# Reading a nanobody interface on an HTH cro/C1-type protein

The target was an HTH (helix-turn-helix) cro/C1-type domain-containing protein from Bacteroidota, and the binder was a 120-residue nanobody.

Target sequence: MKSFGQQIKELREKEQWTQRRLANALDVDVAVLSRIENENRFPKKRVGDIIRVVSNLFDTPESYLKLTYLSDEIASILETEEDYQEILKVTEAKVHYGREKKSVQSKLNFENESD

Starting nanobody: EVQLVESGGGLVQAGGSLRLSCAASGFAVSSGIMYWYRQAPGKEREWVAAINRNGTTFYADSVKGRFTISRDNSKNTVYLQMNSLKPEDTAVYYCNVKLKISGVDGVRYWGQGTQVTVSS

Backbone model:
């Protein structure tokens, strides 16, 4: 199963881009891109930008990239847990609860819908 | 004006098939990434499939092997062929496009949706 970083590497190589060229487009240095591609390690505050830029550059759906990234992160957290199925069930409930709270708060603040 | 109109939804028995259509106007379906999403009652909207500008297809794991997204540029239409349907596939299906805007993130346009109901 390909990691998100390996996906980025394959997309870049399919278009025959160098790591330097993609690093420049992502506004990171080449060493950071190398860690992204080879170690699947991302500067967490930049992941949204990285997904957007990779999607635009290589014509790949953001939803597909997000799914790969988030599933890698969740799997990494859960790989040592024997009760991972129960953890996922409870996690889904917590996500739904949190989204309902934010939806109510957005309506009260007159801020538009989030993405 | 960009518009997306879904059609082809209906009631079908488990194991059956349906083909959804998304007719586009105001842009060429080959000029952006075309998506299918779905939303079941009481659930969050979820991504189902996508086709990019060069025709490469992408699928969520829950539908891979059963659903096929395709595109007919001459009819400016995107399709979702749904086979081996399960009651869990019951949802409103939405077509969506993301169009690039220079210097800006893309903009998304949504259709109104078509209902798919799979009875057991």
């Amino acid at each position: 199963m390909k990691s998100f970083g390996q996906q980025i590497k394959e997309l870049r190589e399919k278009e025959q881009w160098t790591q330097r060229r993609l690093a420049n487009a992502l506004d990171v240095d080449v060493a950071v891109l190398s860690r992204i591609e080879n170690e699947n390690r991302f500067p967490k505050k930049r992941v949204g930008d990285i997904i957007r830029v990779v999607s635009n550059l290589f014509d790949t759906p953001e939803s597909y990239l997000k799914l790969t990234y988030l599933s890698d992160e969740i799997a990494s957290i859960l790989e040592t847990e024997e009760d991972y199925q129960e953890i996922l069930k409870v996690t889904e409930a917590k996500v739904h609860y949190g989204r309902e709270k934010k939806s109510v708060q957005s309506k009260l603040n007159f801020e538009n819908e989030s993405d | 004006e960009v518009q997306l109109v879904e059609s082809g939804g209906g009631l079908v028995q488990a194991g059956g098939s349906l083909r959804l259509s998304c007719a586009a106007s105001g842009f060429a379906v080959s000029s952006g990434i075309m998506y299918w999403y779905r939303q079941a009652p009481g659930k969050e909207r979820e991504w189902v499939a996508a086709i990019n500008r060069n025709g490469t297809t992408f699928y969520a794991d829950s539908v891979k092997g059963r659903f096929t997204i395709s595109r007919d540029n001459s009819k400016n239409t995107v399709y979702l062929q749904m086979n081996s349907l399960k009651p869990e596939d019951t949802a409103v299906y939405y077509c969506n496009v993301k169009l690039k805007i220079s210097g800006v993130d893309g903009v998304r346009y949504w259709g109104q949706g078509t209902q798919v109901t799979v009875s057991s």

All structures and binding changes described here were computed, not measured. Numbering runs sequentially along each chain and follows no antibody scheme.

The target's site centred on a loop, Asp59, Thr60 and Pro61, between a helix bearing Arg52 and Asn56 and another bearing Glu62, Ser63 and Tyr64. The nanobody's CDR1 and CDR2 covered the loop, its CDR3 reached target Arg52, Asn56 and Glu62, and its framework met target Ser63, Tyr64 and Arg99. Each design was made from, and compared with, the best one so far, called the incumbent.

## 1. Arg53Tyr/Phe58Trp

Carrying Arg53Tyr/Phe58Trp, the nanobody was predicted to bind more weakly than the starting design. Binder Arg53 had formed a salt bridge with target Asp59, while binder Phe58 lay against target Thr60, Pro61 and Tyr64. The variant could not be placed reliably, so the lost charge and the larger ring were only plausible explanations.

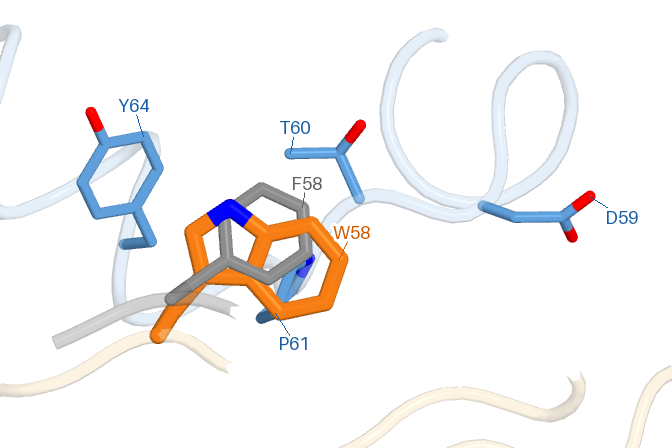
Binder Phe58Trp is shown with target Asp59, Thr60, Pro61 and Tyr64, the old side chain in gray, the new in orange and the target residues in blue. Throughout, dashed lines are the polar contacts of just the one model drawn; some don't hold up in repeat predictions, and the text doesn't count them.

## 2. Ile33Leu/Lys98Arg/Arg108His

The Ile33Leu/Lys98Arg/Arg108His variant outperformed the start in predicted binding and became the incumbent. Binder Arg98 kept lysine's salt bridge to target Glu62, packed against that residue and added a hydrogen bond to target Ser55. Arginine's broad guanidinium group can serve several partners at once, which may have helped.

Binder Leu33 touched only Pro61 of the target loop, and His108, like the arginine before it, just grazed target Glu62. Binder Tyr35 moved its hydrogen bond from that glutamate's backbone to its side chain. No substitution could be credited individually.

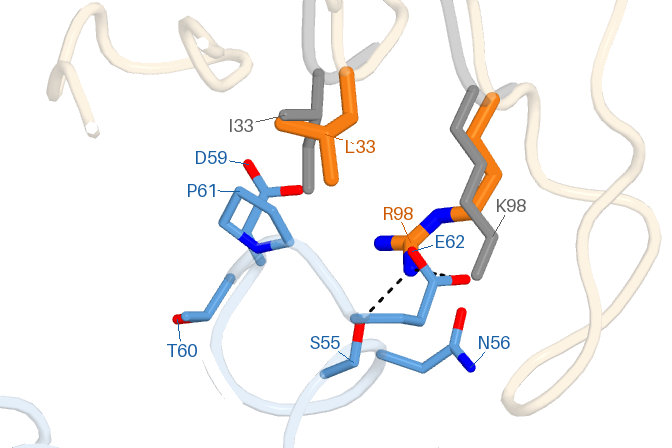
Binder Lys98Arg and Ile33Leu are shown with target Ser55, Asn56 and Asp59 through Glu62.

## 3. Arg53Glu/Arg98Phe

For Arg53Glu/Arg98Phe, modelled binding was far weaker than the incumbent's. The binder's arginines had paired with target Asp59 and Glu62. No dependable complex emerged, but glutamate would be expected to repel this acidic patch, and phenylalanine offers it neither charge nor hydrogen bonds.

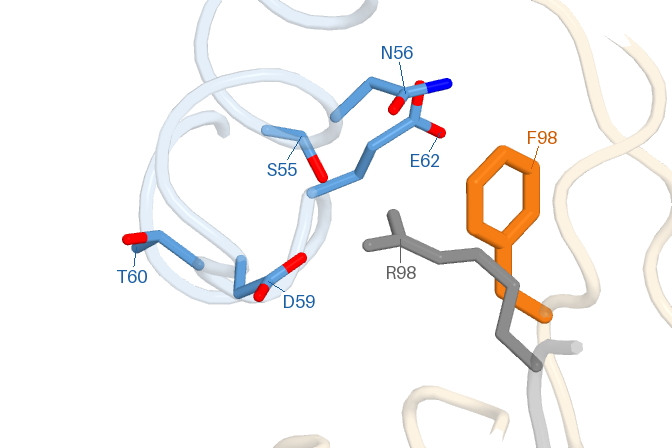
Binder Arg98Phe is shown with target Ser55, Asn56, Asp59, Thr60 and Glu62.

## 4. Tyr35Trp/Gly103Ser

According to the model, Tyr35Trp/Gly103Ser lowered affinity sharply. Binder Tyr35 had rested on target Pro61 and hydrogen-bonded to Glu62, whereas binder Gly103 only brushed target Asn56. The new contacts were uncertain. Tryptophan is bulkier and lacks tyrosine's hydroxyl, though serine could also have disturbed CDR3.

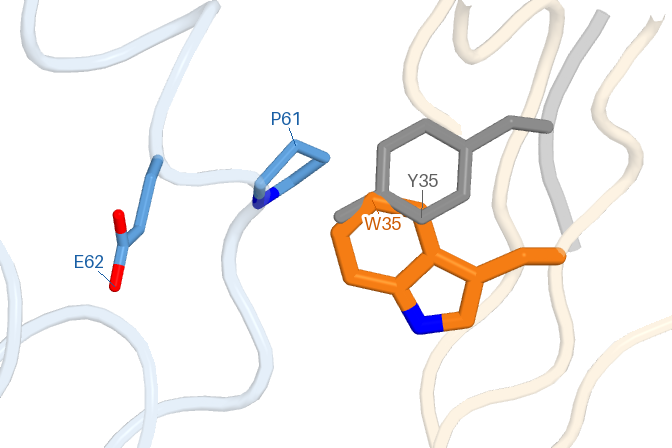
Binder Tyr35Trp is shown with target Pro61 and Glu62.

## 5. Asn54His/Phe58His

With Asn54His/Phe58His, the nanobody was expected to be a much weaker binder than the incumbent. Binder Asn54 had been at the fringe of target Asp59, while binder Phe58 covered target Thr60, Pro61 and Tyr64. A smaller, more polar ring may have suited that surface poorly, but there was no trustworthy structure to check.

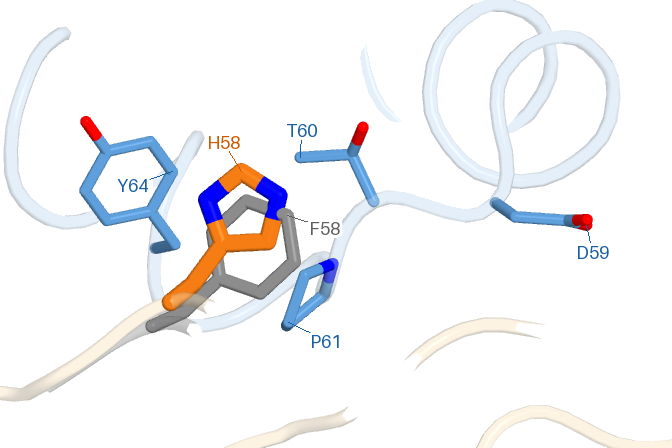
Binder Phe58His is shown with target Asp59, Thr60, Pro61 and Tyr64.

## 6. Gly103Pro/Val104Ile

The Gly103Pro/Val104Ile variant's computed binding far surpassed the incumbent's, and both substitutions were carried forward. Binder Ile104 preserved valine's backbone hydrogen bonds to target Arg52 and Asn56, and its longer side chain reached the hydrophobic target residues Val53 and Leu57. Binder Arg98 and the Gly106 backbone also gained hydrogen bonds to target Asn56.

Binder Pro103 made only glancing contact but may have stiffened CDR3 in a useful shape. That effect could not be separated from the new packing.

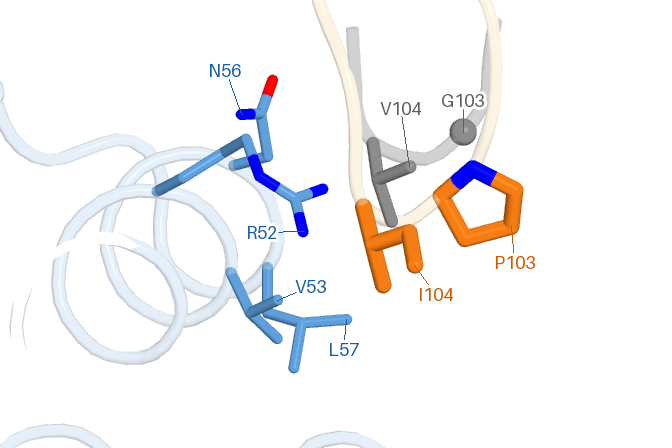
Binder Val104Ile and Gly103Pro are shown with target Arg52, Val53, Asn56 and Leu57.

## 7. Leu33Ile/Asn54Ala/Gly106Ser

Predicted binding for Leu33Ile/Asn54Ala/Gly106Ser was much weaker than the incumbent's. Binder Ile33 regained contact with target Asp59 and Thr60, binder Ala54 remained peripheral, and binder Ser106 bonded to target Asn56 through its side chain where glycine had used its backbone. Meanwhile, binder Arg98 lost its hold on target Asn56 and its salt bridge to Glu62. Losses at this unchanged residue may have outweighed the wider loop contact.

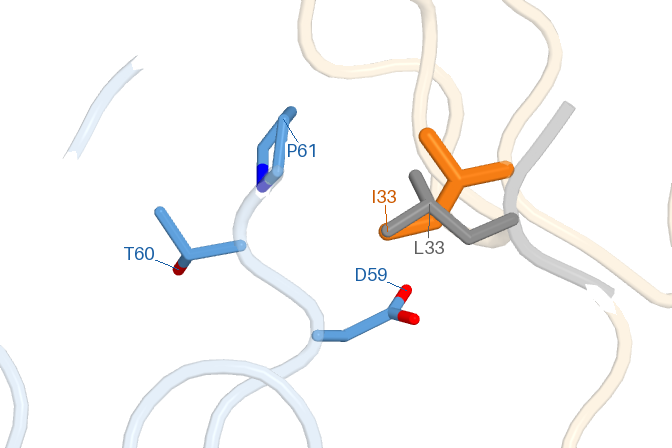
Binder Leu33Ile is shown with target Asp59, Thr60 and Pro61.

## 8. Asn52Lys/Phe58Thr/Pro103Phe

In the model, Asn52Lys/Phe58Thr/Pro103Phe greatly reduced affinity. Binder Asn52 had hydrogen-bonded to the backbone of target Asp59, beside the patch covered by binder Phe58. The variant's position was unresolved. Lysine may have been too long for that bond and threonine too small for that patch, while losing proline could have loosened CDR3.

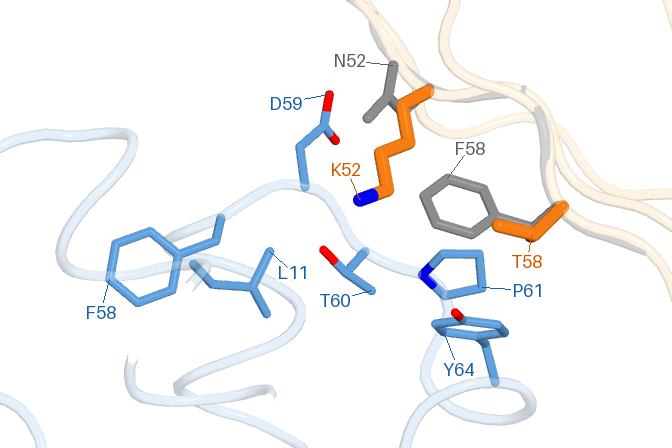
Binder Phe58Thr and Asn52Lys are overlaid on the earlier design's pose, with target Leu11, Phe58 through Pro61, and Tyr64.

## 9. Arg53Lys/Pro103Arg/Ile104Pro

Carrying Arg53Lys/Pro103Arg/Ile104Pro, the nanobody was predicted to bind far less tightly than the incumbent. Binder Lys53 kept the backbone hydrogen bond and packing with target Asp59 but lost the salt bridge, and binder Arg103 found no stable partner.

Proline has no backbone NH to donate, and binder Pro104 gave up the bonds to target Arg52 and Asn56, along with the packing against Val53 and Leu57. The nanobody shifted, and its Tyr35 and Arg98 lost hydrogen bonds too.

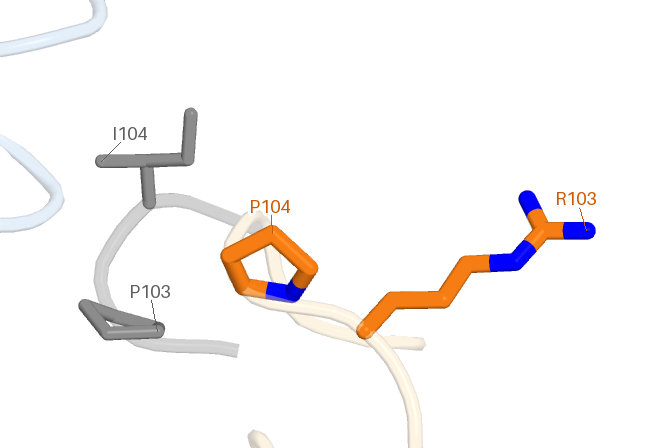
Binder Ile104Pro and Pro103Arg are shown with the old binder overlaid on the new pose and no target residue near enough to draw.

## 10. Tyr35Leu/Asn52Arg/His108Phe

The Tyr35Leu/Asn52Arg/His108Phe variant underperformed the incumbent in modelled binding. In the incumbent, binder Tyr35 and His108 both hydrogen-bonded to target Glu62, which their nonpolar replacements could not do. The binder's new Arg52 bonded to target Thr60 and the backbone of target Phe58 and Asp59, but brought its positive charge near target Lys14.

Although binder Trp47, Ser102 and Pro103 gained contacts, others were lost, including the salt bridge from binder Arg98 to target Glu62. Depriving that glutamate of partners was a plausible cost.

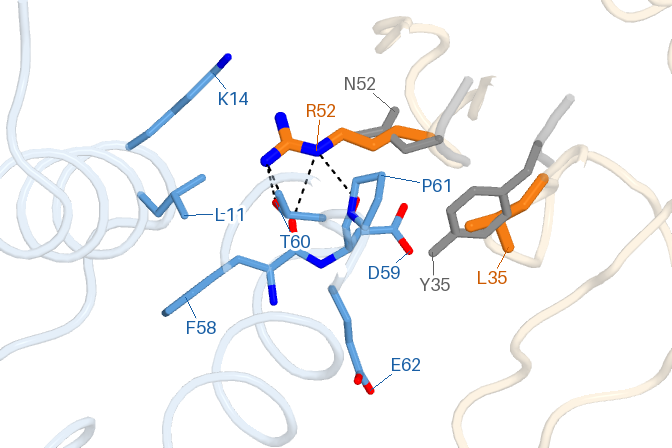
Binder Asn52Arg and Tyr35Leu are shown with target Leu11, Lys14 and Phe58 through Glu62.

## 11. Asn54Ala/Gly106Ser

For Asn54Ala/Gly106Ser, computed binding was weaker than the incumbent's. Binder Ala54 still only skimmed target Asp59. Binder Ser106 again replaced a backbone bond to target Asn56 with a side-chain bond, and binder Ile104 lost contact with target Leu57, suggesting that glycine had helped CDR3 settle. Design 7 differed only by Leu33Ile and fared worse still, which favored leucine in this background.

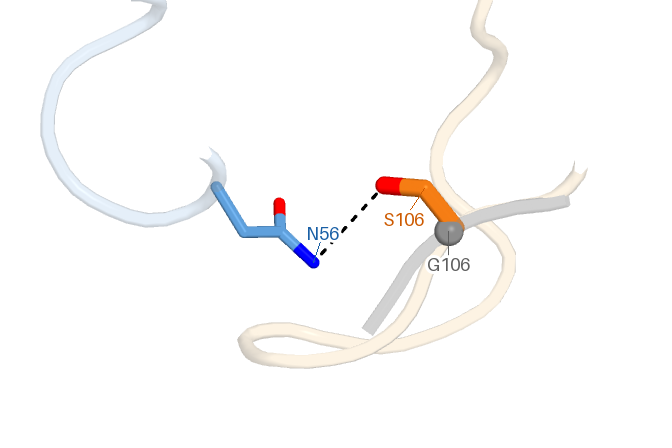
Binder Gly106Ser is shown with target Asn56.

## 12. Phe58Pro/Ile104Ala

The model indicated that Phe58Pro/Ile104Ala cut affinity severely. The substitutions removed the ring lying on target Thr60, Pro61 and Tyr64 and shortened the side chain reaching target Val53 and Leu57. Lost hydrophobic packing was a reasonable inference, although the bound arrangement remained uncertain.

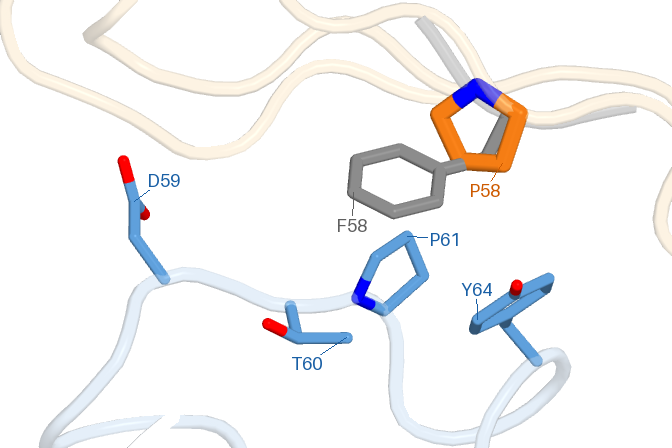
Binder Phe58Pro is overlaid on the earlier design's pose, with target Asp59, Thr60, Pro61 and Tyr64.

## 13. Asn54Ala/Lys100Gln

With Asn54Ala/Lys100Gln, the nanobody was predicted to bind more strongly, and it became the incumbent. Binder Ala54, like asparagine, scarcely met target Asp59. Binder Gln100 stayed against target Asn56 but lost lysine's hydrogen bond to that residue's backbone. These contacts did not explain the gain, and neither substitution was tested alone.

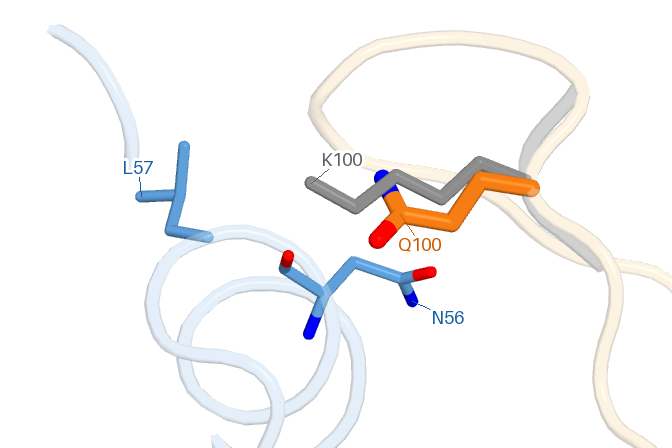
Binder Lys100Gln is shown with target Asn56 and Leu57.

## 14. Tyr35Arg/Arg98Trp/Gln100Arg

The Tyr35Arg/Arg98Trp/Gln100Arg variant's expected binding fell far short of the incumbent's. Binder Arg98 had by then linked target Ser55 and Asn56 through hydrogen bonds, and Asp59 and Glu62 through salt bridges, a network tryptophan could hardly reproduce. The contacts of binder Tyr35 with target Pro61 and Glu62, and of binder Gln100 with target Asn56, were also at risk. No convincing complex was obtained.

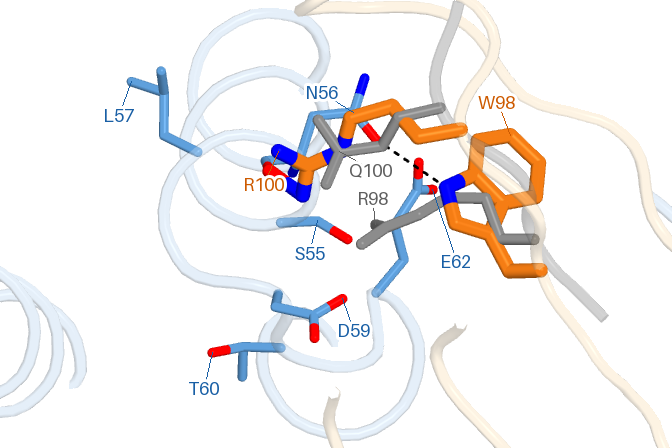
Binder Arg98Trp and Gln100Arg are shown with target Ser55, Asn56, Leu57, Asp59, Thr60 and Glu62.

## 15. Arg53Tyr/Arg98Ser

Modelled binding for Arg53Tyr/Arg98Ser was far weaker than the incumbent's. As in design 3, the binder lost the arginines facing target Asp59 and Glu62 and could not be positioned with confidence. Here both replacements were neutral, suggesting that losing the arginines was costly even without added repulsion.

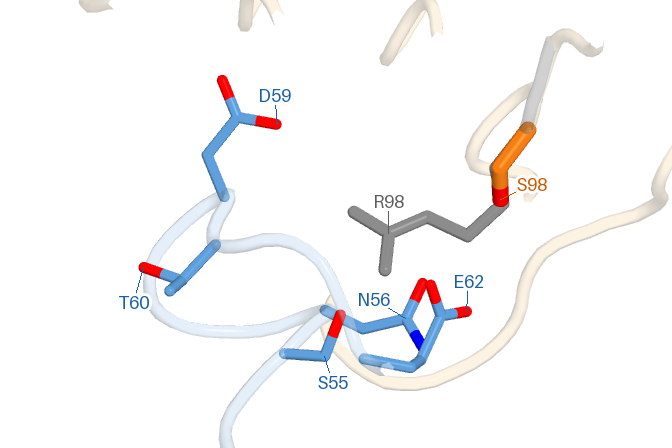
Binder Arg98Ser is overlaid on the earlier design's pose, with target Ser55, Asn56, Asp59, Thr60 and Glu62.

## 16. Arg53Ser/Ile104Tyr/Gly106Pro

According to the model, Arg53Ser/Ile104Tyr/Gly106Pro lowered affinity greatly. Serine could not replace the salt bridge from binder Arg53 to target Asp59. Tyrosine may have been too large where isoleucine met target Val53 and Leu57, and proline may have distorted CDR3. Without a reliable structure, these remained conjectures.

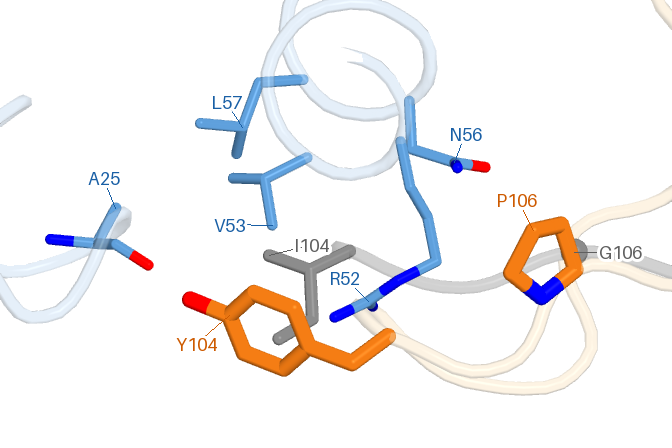
Binder Ile104Tyr and Gly106Pro are overlaid on the earlier design's pose, with target Ala25, Arg52, Val53, Asn56 and Leu57.

## 17. Asn52Leu/Pro103Gln/Asp105Ile

Carrying Asn52Leu/Pro103Gln/Asp105Ile, the nanobody was predicted to be a far weaker binder than the incumbent. Binder Asn52 had bonded to the backbone of target Asp59, and binder Asp105 had formed a salt bridge with target Arg52. The new interface was undetermined, but nonpolar side chains could supply neither interaction, and glutamine lacked proline's rigidity.

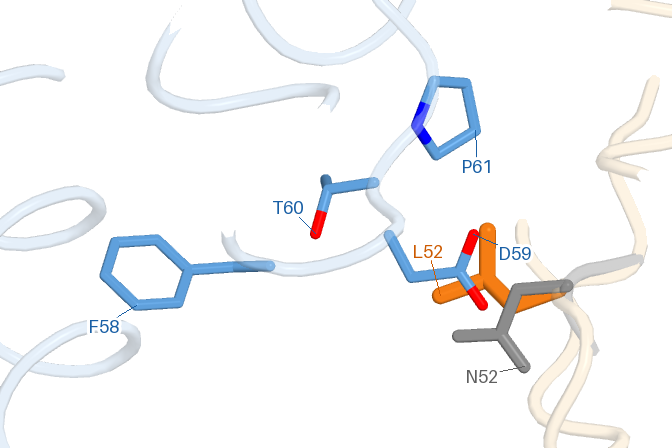
Binder Asn52Leu is overlaid on the earlier design's pose, with target Phe58, Asp59, Thr60 and Pro61.

## The best design and what the target favored

Design 13 was the best overall, carrying Ile33Leu/Asn54Ala/Lys98Arg/Lys100Gln/Gly103Pro/Val104Ile/Arg108His. Its interface was modelled with confidence, and its predicted binding was far stronger than the starting nanobody's.

Final nanobody: EVQLVESGGGLVQAGGSLRLSCAASGFAVSSGLMYWYRQAPGKEREWVAAINRAGTTFYADSVKGRFTISRDNSKNTVYLQMNSLKPEDTAVYYCNVRLQISPIDGVHYWGQGTQVTVSS

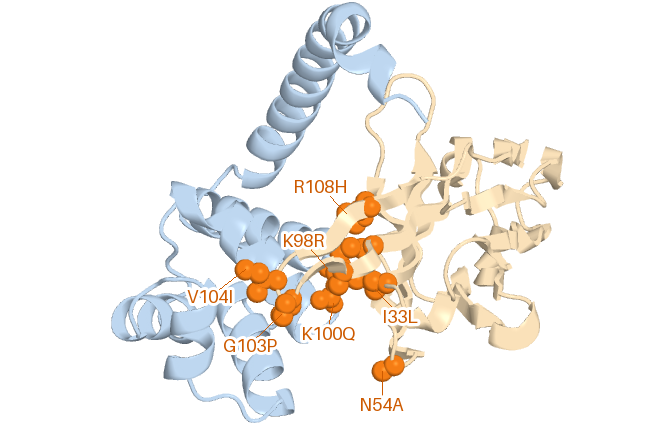
The final complex is shown with the target in pale blue, the binder in pale orange and the side chains that differ from the start as orange spheres.

The predictions favored positive charge and hydrogen-bond donors opposite target Asp59 and Glu62, supplied by binder Arg53 and Arg98 with Tyr35, Asn52 and His108. They also favored well-fitted hydrophobic side chains: binder Leu33 and Phe58 over target Pro61, and binder Ile104 against target Val53 and Leu57. In the preferred CDR3, Pro103 and Gly106 flanked a stretch that bonded to target Arg52 and Asn56 through its backbone and paired binder Asp105 with target Arg52. The framework contacts from Tyr37, Glu44 and Trp47 persisted, but those residues were never varied.

Because substitutions always came in groups, these preferences remained inferences. Within that limit, the predictions favored avoiding loss of the binder's Arg53 or Arg98, different rings at its positions 35 and 58, nonpolar replacements for its polar contacts, and much smaller, bulkier or backbone-restricting residues in place of Ile104.